# Minibinder variants against a META domain-containing protein

The target is a META domain-containing protein from Fibrisoma montanum, or possibly one domain of it.

Target sequence: MAMKLNLYIVMKTLFVPVRSRSRLINRLAYSLTALLVAGMLWACNKNDTVAPSSVDTVALKNMRASFNALEGEWLLTNFRRTPLTPDLQNKATLILTKKAEDALQIGGRSFVNWYGGSFRLDETKGLVVSTEPIISTLMAGTPEQMDAESRHVNGLEQITYFELTADNQLNLYLGDRNDPATEVIICTKK

Starting minibinder: EDERDIVLRSSSGKRRRIFVEDAKEILKKLGISPENDIDDLFYKLIQAIMSNKDLYKLVFEKQ

Structure prediction before any mutation:
Amino acid sequence: MAMKLNLYIVMKTLFVPVRSRSRLINRLAYSLTALLVAGMLWACNKNDTVAPSSVDTVALKNMRASFNALEGEWLLTNFRRTPLTPDLQNKATLILTKKAEDALQIGGRSFVNWYGGSFRLDETKGLVVSTEPIISTLMAGTPEQMDAESRHVNGLEQITYFELTADNQLNLYLGDRNDPATEVIICTKK
Amino acid sequence: EDERDIVLRSSSGKRRRIFVEDAKEILKKLGISPENDIDDLFYKLIQAIMSNKDLYKLVFEKQ
């Protein structure tokens, strides 16, 4: 549509990169980041050929049914392993909007910053966060708020399983759901 | 005031800024009217960028 041309020009002219110390430093930072990522790949654990590759088809179908029920507004009530102080409980939001049969758009405010991303349902892995990186505003809060926000936003990118309980509680597992040490983001329907 | 800017960061580390008034113009061109509430502006701007892969790319992949 005409949206493509006009919006393209406006978006390219109005969003500018944040100037850091220098572009050379930015390029060096990119290079160092790439090296660290490559080093992590060499740390090699295999690829998670975790288990027999057979996925339980009944469990996957139940997961698909529950996925459609995730749409709506949720409050971050707590973390299972590293609890929030009472003044931070039920302050951050997670807003899920249906985008496609197997995709939800993520939005909301963590403790300081607004953020966005997407969930996708993967038939073999379950819930998978984002084919695009999560984006957020870049405002500062108290150290306690910034710590909680970091755990929240980084946690969203680590979700491997979700569970919707009968009491409208959403549990987002950041690892093996059978391991009691796995962190869980606990959300309550708003 | 009208010279405030919004800084957005992707989890891949890229940063972009836009003036608040320019962000309002973008939303108006998309048919989205944020109230006089900066928080609503942040939410709607982020949702607009994430709603379409082409918009995300225009913001973060080119420059």

All structures and binding effects here are computed rather than measured, with a model scoring each interface.

## L8N/S11M/Y56M

L8N/S11M/Y56M is far inferior to the starting design by the score, and the model cannot place it reliably. In the starting binder, L8 rests on target T137, S11 hydrogen bonds to target I134 and E157, and Y56 covers target E132, P133 and I135. Losing a hydroxyl at 11 and nonpolar surface at 8 and 56 could each contribute. The starting design remains the current lead.

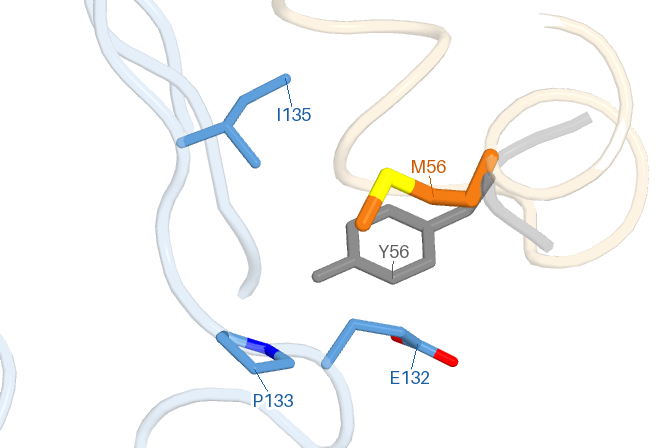
Y56M laid onto the earlier pose near target E132, P133 and I135, with the old side chain gray, the new one orange and the target blue. Dashes in these pictures mark polar contacts in a single prediction; the text follows the consensus of the predictions, so the two can differ.

## S10L/D39M/L55V

S10L/D39M/L55V is predicted to diminish binding sharply. Binder L10 settles against target P133 and I135, but V55 loses what little contact leucine had. M39 still touches target W114, yet without a charge it cannot keep aspartate's salt bridge to target R109. The binder also shifts, pulling its F42 off target M139 and its Y56 off target I135. The new hydrophobic contact apparently cannot offset these losses.

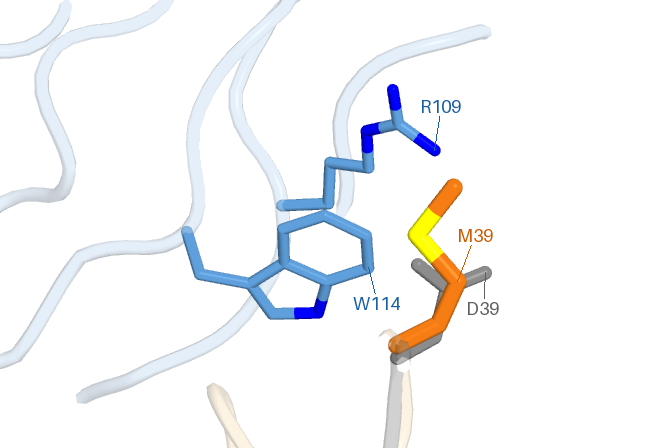
D39M near target R109 and W114, with the old binder laid onto the new pose.

## R16M/R17L/L55I

By the model, R16M/R17L/L55I is less likely to bind than the current lead. The binder's second strand changes partners: R17 paired with the backbone of target V16, whereas L17 pairs with target M3 and L5. Binder M16 lies along that same stretch, and I55 reaches target L14. Several contacts are gained, so the contacts alone do not explain the decline.

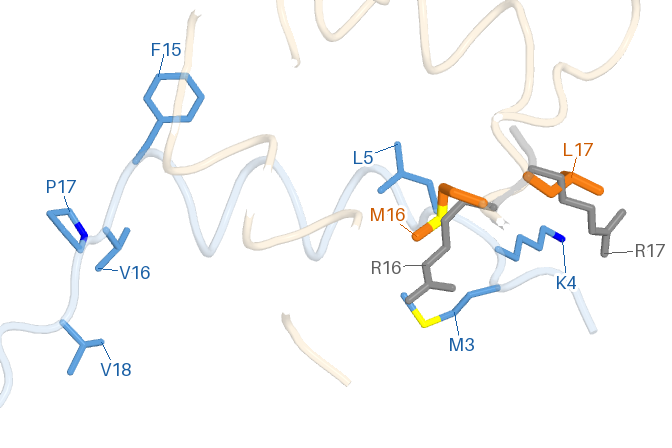
R17L and R16M with target M3 to L5 and F15 to V18.

## R17L/K29H/Y56A

R17L/K29H/Y56A underperforms badly in silico. All three binder positions lose their partners: 17 leaves target V16 and V18, 29 leaves target V10, and 56 leaves target E132, P133 and I135. Alanine is probably too small to cover the patch that tyrosine did. As the binder moves it picks up hydrogen bonds elsewhere, but its Y43 comes off target W114.

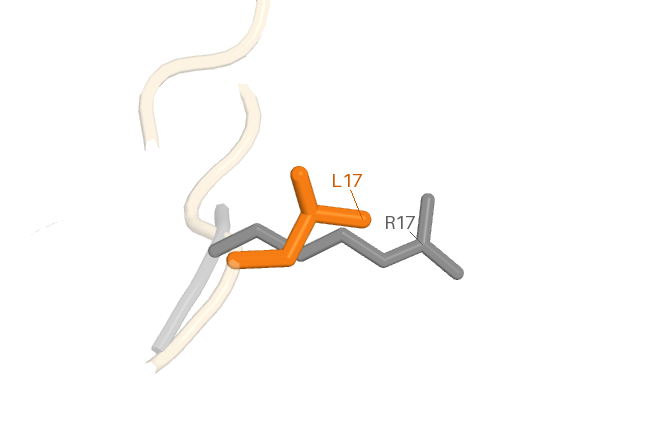
R17L with the old binder laid onto the new pose, where no target residue is close enough to draw.

## R15K/R17L/L58R

The score rates R15K/R17L/L58R as inferior to the current lead. Binder K15 keeps arginine's contact with target L138 but not its backbone bond to target V18, and L17 again has no stable partner. In the third helix, R58 gives up leucine's contacts with target Y8, M11 and K12, a partly hydrophobic patch that may suit a charge poorly. R17L has now appeared in three weaker variants, though never alone.

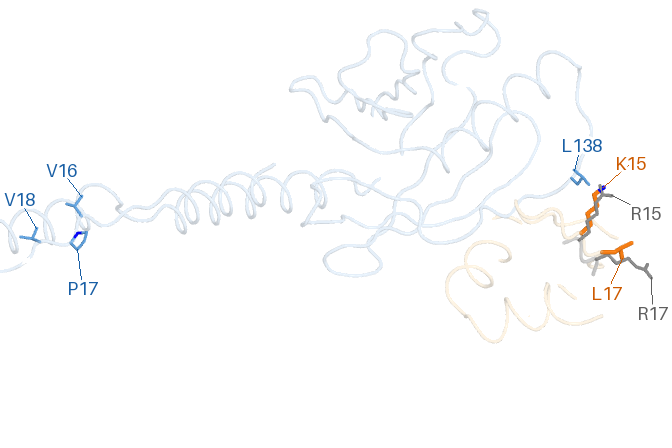
R15K and R17L beside target V16, P17, V18 and L138.

## S11V/K29I/L58E

A steep drop in binding is predicted for S11V/K29I/L58E. Binder V11 touches target P133 and E157, but serine's hydrogen bonds to target I134 and E157 are gone. Valine, like the methionine tried earlier, has no hydroxyl, which suggests that this loop position needs a small polar group. The pose also shifts, and both I29 and E58 lose hold of the target's N-terminal helix.

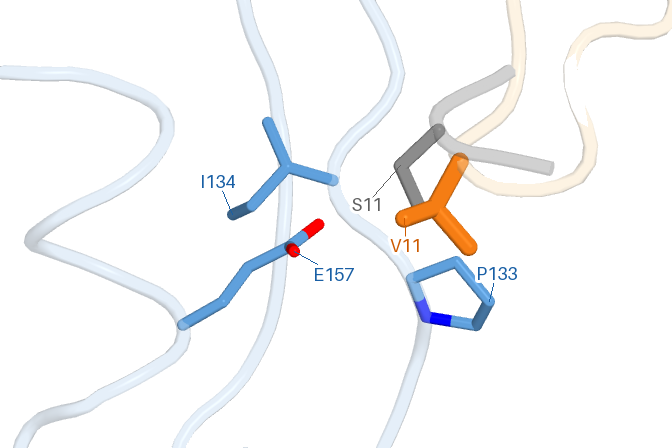
S11V near target P133, I134 and E157, with the old binder laid onto the new pose.

## S12F/R16V/L30R

S12F/R16V/L30R is much less likely to bind, according to the model. Binder F12 leans on target P133, which serine only grazed. Meanwhile V16 loses arginine's faint contact with target F15 to V18, and R30 loses leucine's contact with target L7. Swapping a hydrophobic contact for a charge may be costly, but the binder moves too, and the cause is unclear.

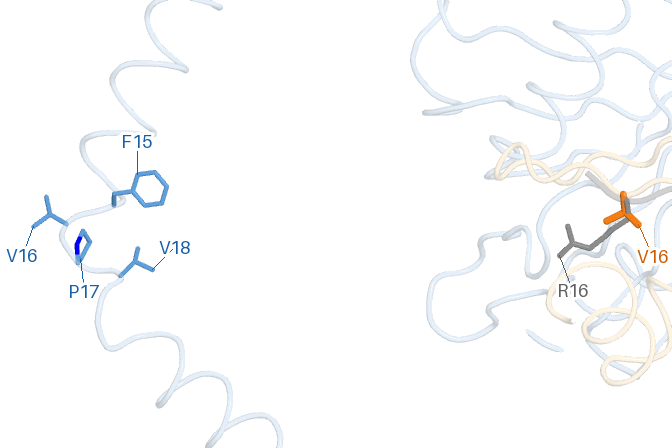
R16V beside target F15, V16, P17 and V18.

## F42M/I46V/L58A

F42M/I46V/L58A outperforms the starting design in silico. In the binder's second helix, M42 keeps phenylalanine's contacts with target W114, T137 and M139, while V46 stays on target Y115 and I135 but lets go of W114. Binder A58 only brushes the target's N-terminal region, where leucine sat firmly.

All three replacements are smaller and still nonpolar, so they may let the shifted binder settle more comfortably. The contacts show no obvious gain, and no single replacement can take the credit. This variant becomes the current lead.

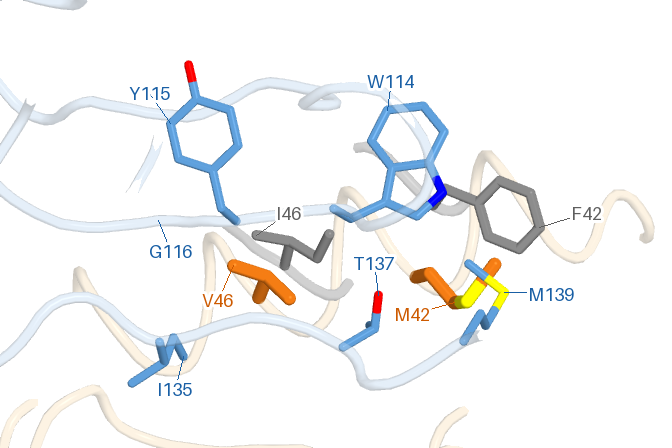
I46V and F42M against target W114, Y115, G116, I135, T137 and M139.

## K29R/Q47K/F60L

Against the new lead, K29R/Q47K/F60L is far inferior by the score. Binder R29 gains contact with target M11 and F15, and L60 stays on target I135 as phenylalanine did. K47 keeps a backbone hydrogen bond to target Q105 but loses glutamine's side-chain bond. The shifted pose even adds a salt bridge from binder K53 to target E132, so these modest changes do not account for so large a drop.

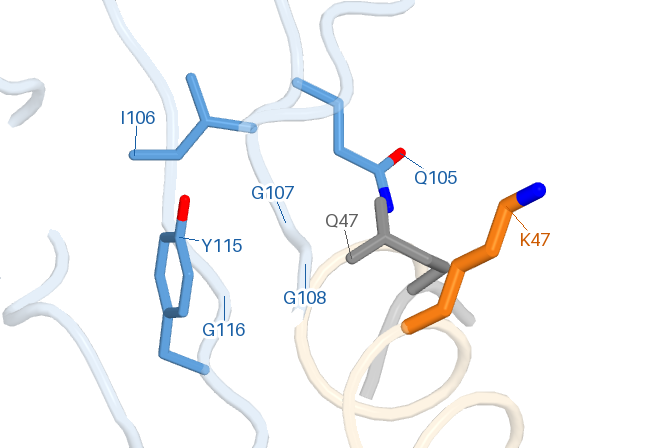
Q47K near target Q105 to G108, Y115 and G116.

## L30F/D39E/V46K

L30F/D39E/V46K is predicted to diminish binding severely, and no trustworthy pose emerges. In the current lead, binder L30 has no lasting contact, D39 pairs with target R109, and V46 nestles against target Y115 and I135. Glutamate preserves the charge at 39, whereas lysine at 46 would force a long, charged chain into a hydrophobic spot. That makes V46K the likeliest cause.

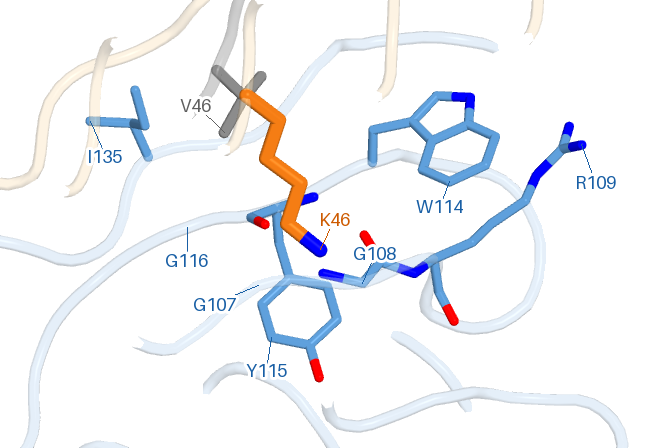
V46K laid onto the earlier pose, among target G107 to R109, W114 to G116 and I135.

## R9K/S12N/D37S

R9K/S12N/D37S is about level with the current lead by the score. Binder K9 retains arginine's backbone bond to target S136 and its contact with target L138, as one might expect when a strand pairs through its main chain. Binder N12 adds contact with target P133, and position 37 stays off the interface. With no clear gain, these replacements are not carried forward.

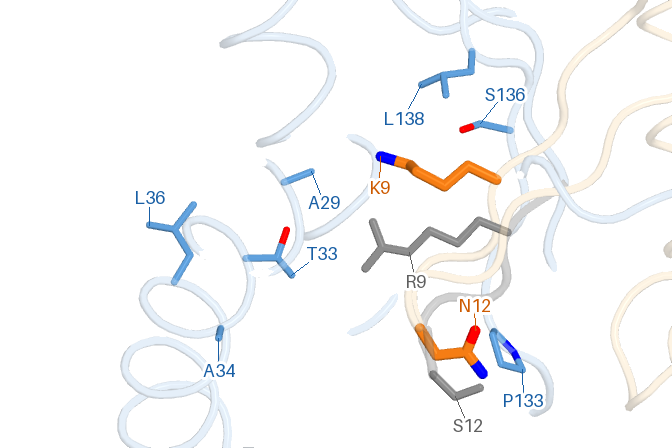
R9K and S12N with nearby target residues, including P133, S136 and L138.

## S12D/Q47I/M50R

S12D/Q47I/M50R is predicted to boost binding. Binder R50 keeps methionine's contacts with target G116, G117, E132 and I135, then adds a salt bridge to E132 and a hydrogen bond to the backbone of target P133. Arginine suits such a site because its long stem can lie along the surface while its charged tip reaches polar partners.

Binder D12 touches target P133, while I47 gives up glutamine's hydrogen bonds to target Q105 and only skims the surface. M50R is the most plausible source of the gain, though it is not tested alone. All three replacements join the current lead.

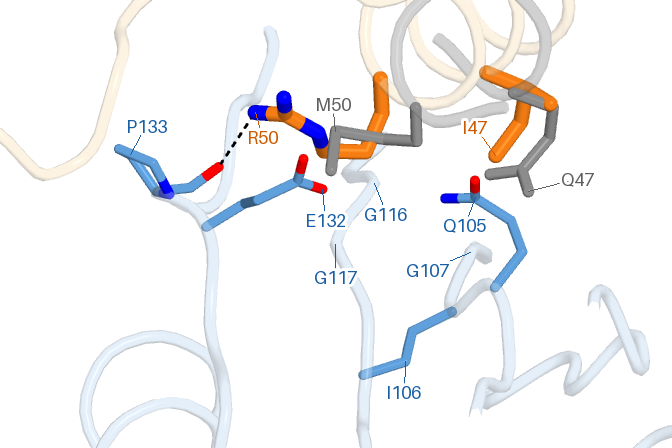
M50R and Q47I near target Q105 to G107, G116, G117, E132 and P133.

## D22M/V46F/Q63L

The model finds D22M/V46F/Q63L far less likely to bind and gives it no dependable pose. In the current lead, binder D22 touches target L7, Q63 hydrogen bonds to the backbone of target N6, and V46 fits among target W114, Y115 and I135. Phenylalanine is hydrophobic but much larger than valine, so crowding at 46 is a reasonable inference, although the other replacements may contribute.

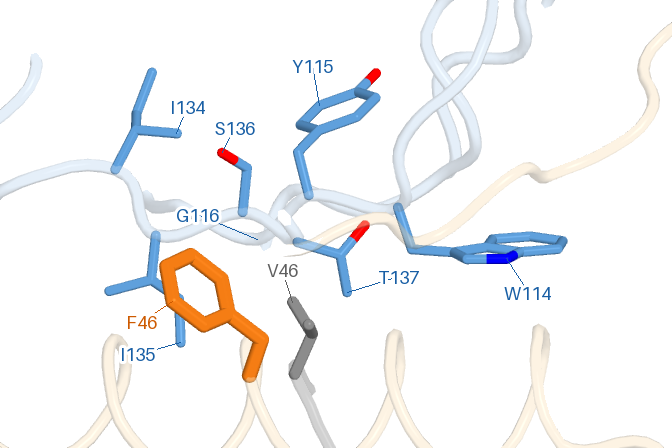
V46F laid onto the earlier pose, beside target W114 to G116 and I134 to T137.

## E25Y/K29A/Y43M

In silico, E25Y/K29A/Y43M underperforms the current lead. Binder Y25 and A29 lose the contacts that glutamate and lysine made with target L7, M11 and F15. Binder M43 still meets target W114 but no longer covers target G107 and G108, whose exposed backbone probably suits a flat ring. The binder's R17 also loses its pairing with target M3 and L5, so the damage may be spread over several sites.

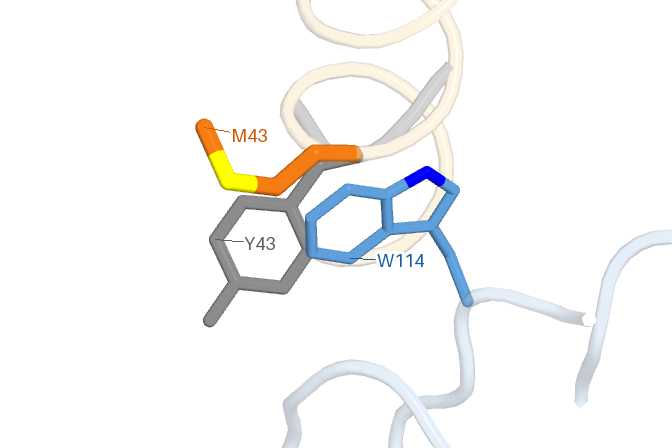
Y43M beside target W114, with the old binder laid onto the new pose.

## V46Y/R50K/K62L

V46Y/R50K/K62L is heavily inferior by the score, and its placement is unresolved. Binder position 46 again receives a large ring where valine fits against target W114, Y115 and I135. Lysine at 50 keeps the charge but may not engage target E132 and P133 together as arginine does, while L62 replaces a lysine resting on target T13. Every variant with a side chain larger than isoleucine at 46 has lacked a reliable pose, which points to limited room.

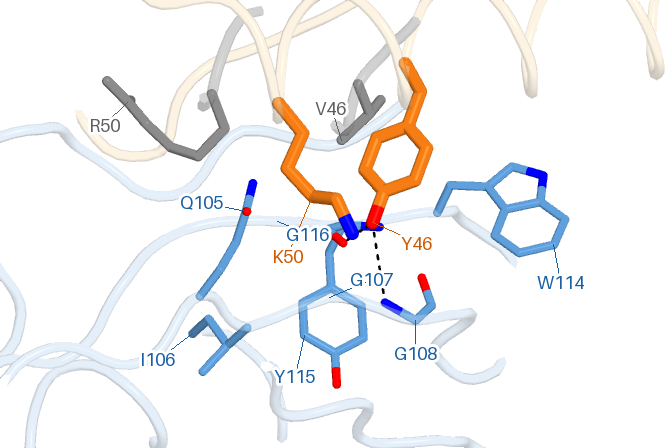
V46Y and R50K laid onto the earlier pose, near target Q105 to G108 and W114 to G116.

## D39E/L55P/V59P

D39E/L55P/V59P is predicted to diminish binding greatly. Binder E39 preserves both the salt bridge to target R109 and the contact with target W114. The prolines, however, lose the contacts that binder L55 and V59 made with target L14 and L5, respectively. Proline cannot donate a backbone hydrogen bond, so two of them probably distort the binder's third helix and may explain the shifted pose.

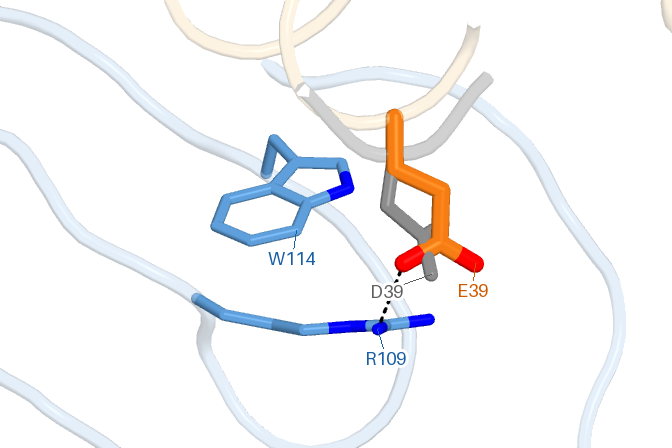
D39E beside target R109 and W114.

## The final design and what the target favors

The best design carries S12D/F42M/I46V/Q47I/M50R/L58A. It is superior to the starting design by the score, and its interface is predicted with confidence.

Final minibinder: EDERDIVLRSSDGKRRRIFVEDAKEILKKLGISPENDIDDLMYKLVIAIRSNKDLYKAVFEKQ

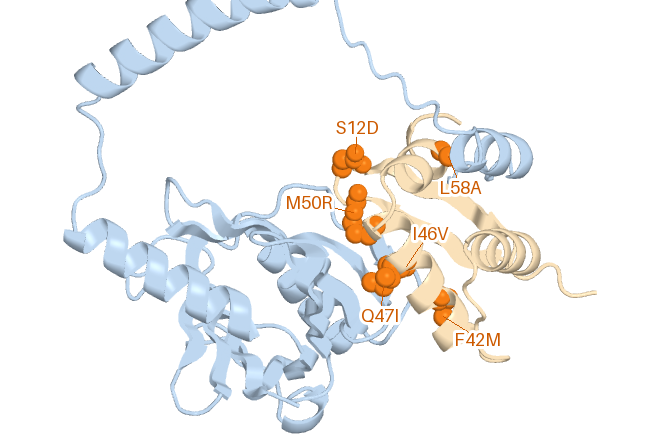
The final complex, with the target pale blue, the binder pale orange and the side chains that differ from the start as orange spheres.

The predictions favor a binder whose second helix lies across target W114, Y115 and I135. That means methionine at binder position 42, a flat aromatic such as tyrosine at 43 and a small hydrophobic residue such as valine at 46. Charges flank this core, with binder D39 meeting target R109 and binder R50 meeting target E132. Binder Y56 and F60 add aromatic cover over target I135.

Alongside, binder V7 and R9 pair with the backbone of target L138 and S136, and S11 supplies a small hydroxyl for target I134 and E157. The binder's second strand and its first and third helices hold the target's N-terminal region, although those contacts vary between models and are less certain.

Since replacements always come in groups, the warnings are inferences. The predictions favor avoiding bulky or charged residues at binder position 46, nonpolar ones at 11, charges at 58, loss of the acid at 39 or the ring at 56, and prolines in the third helix.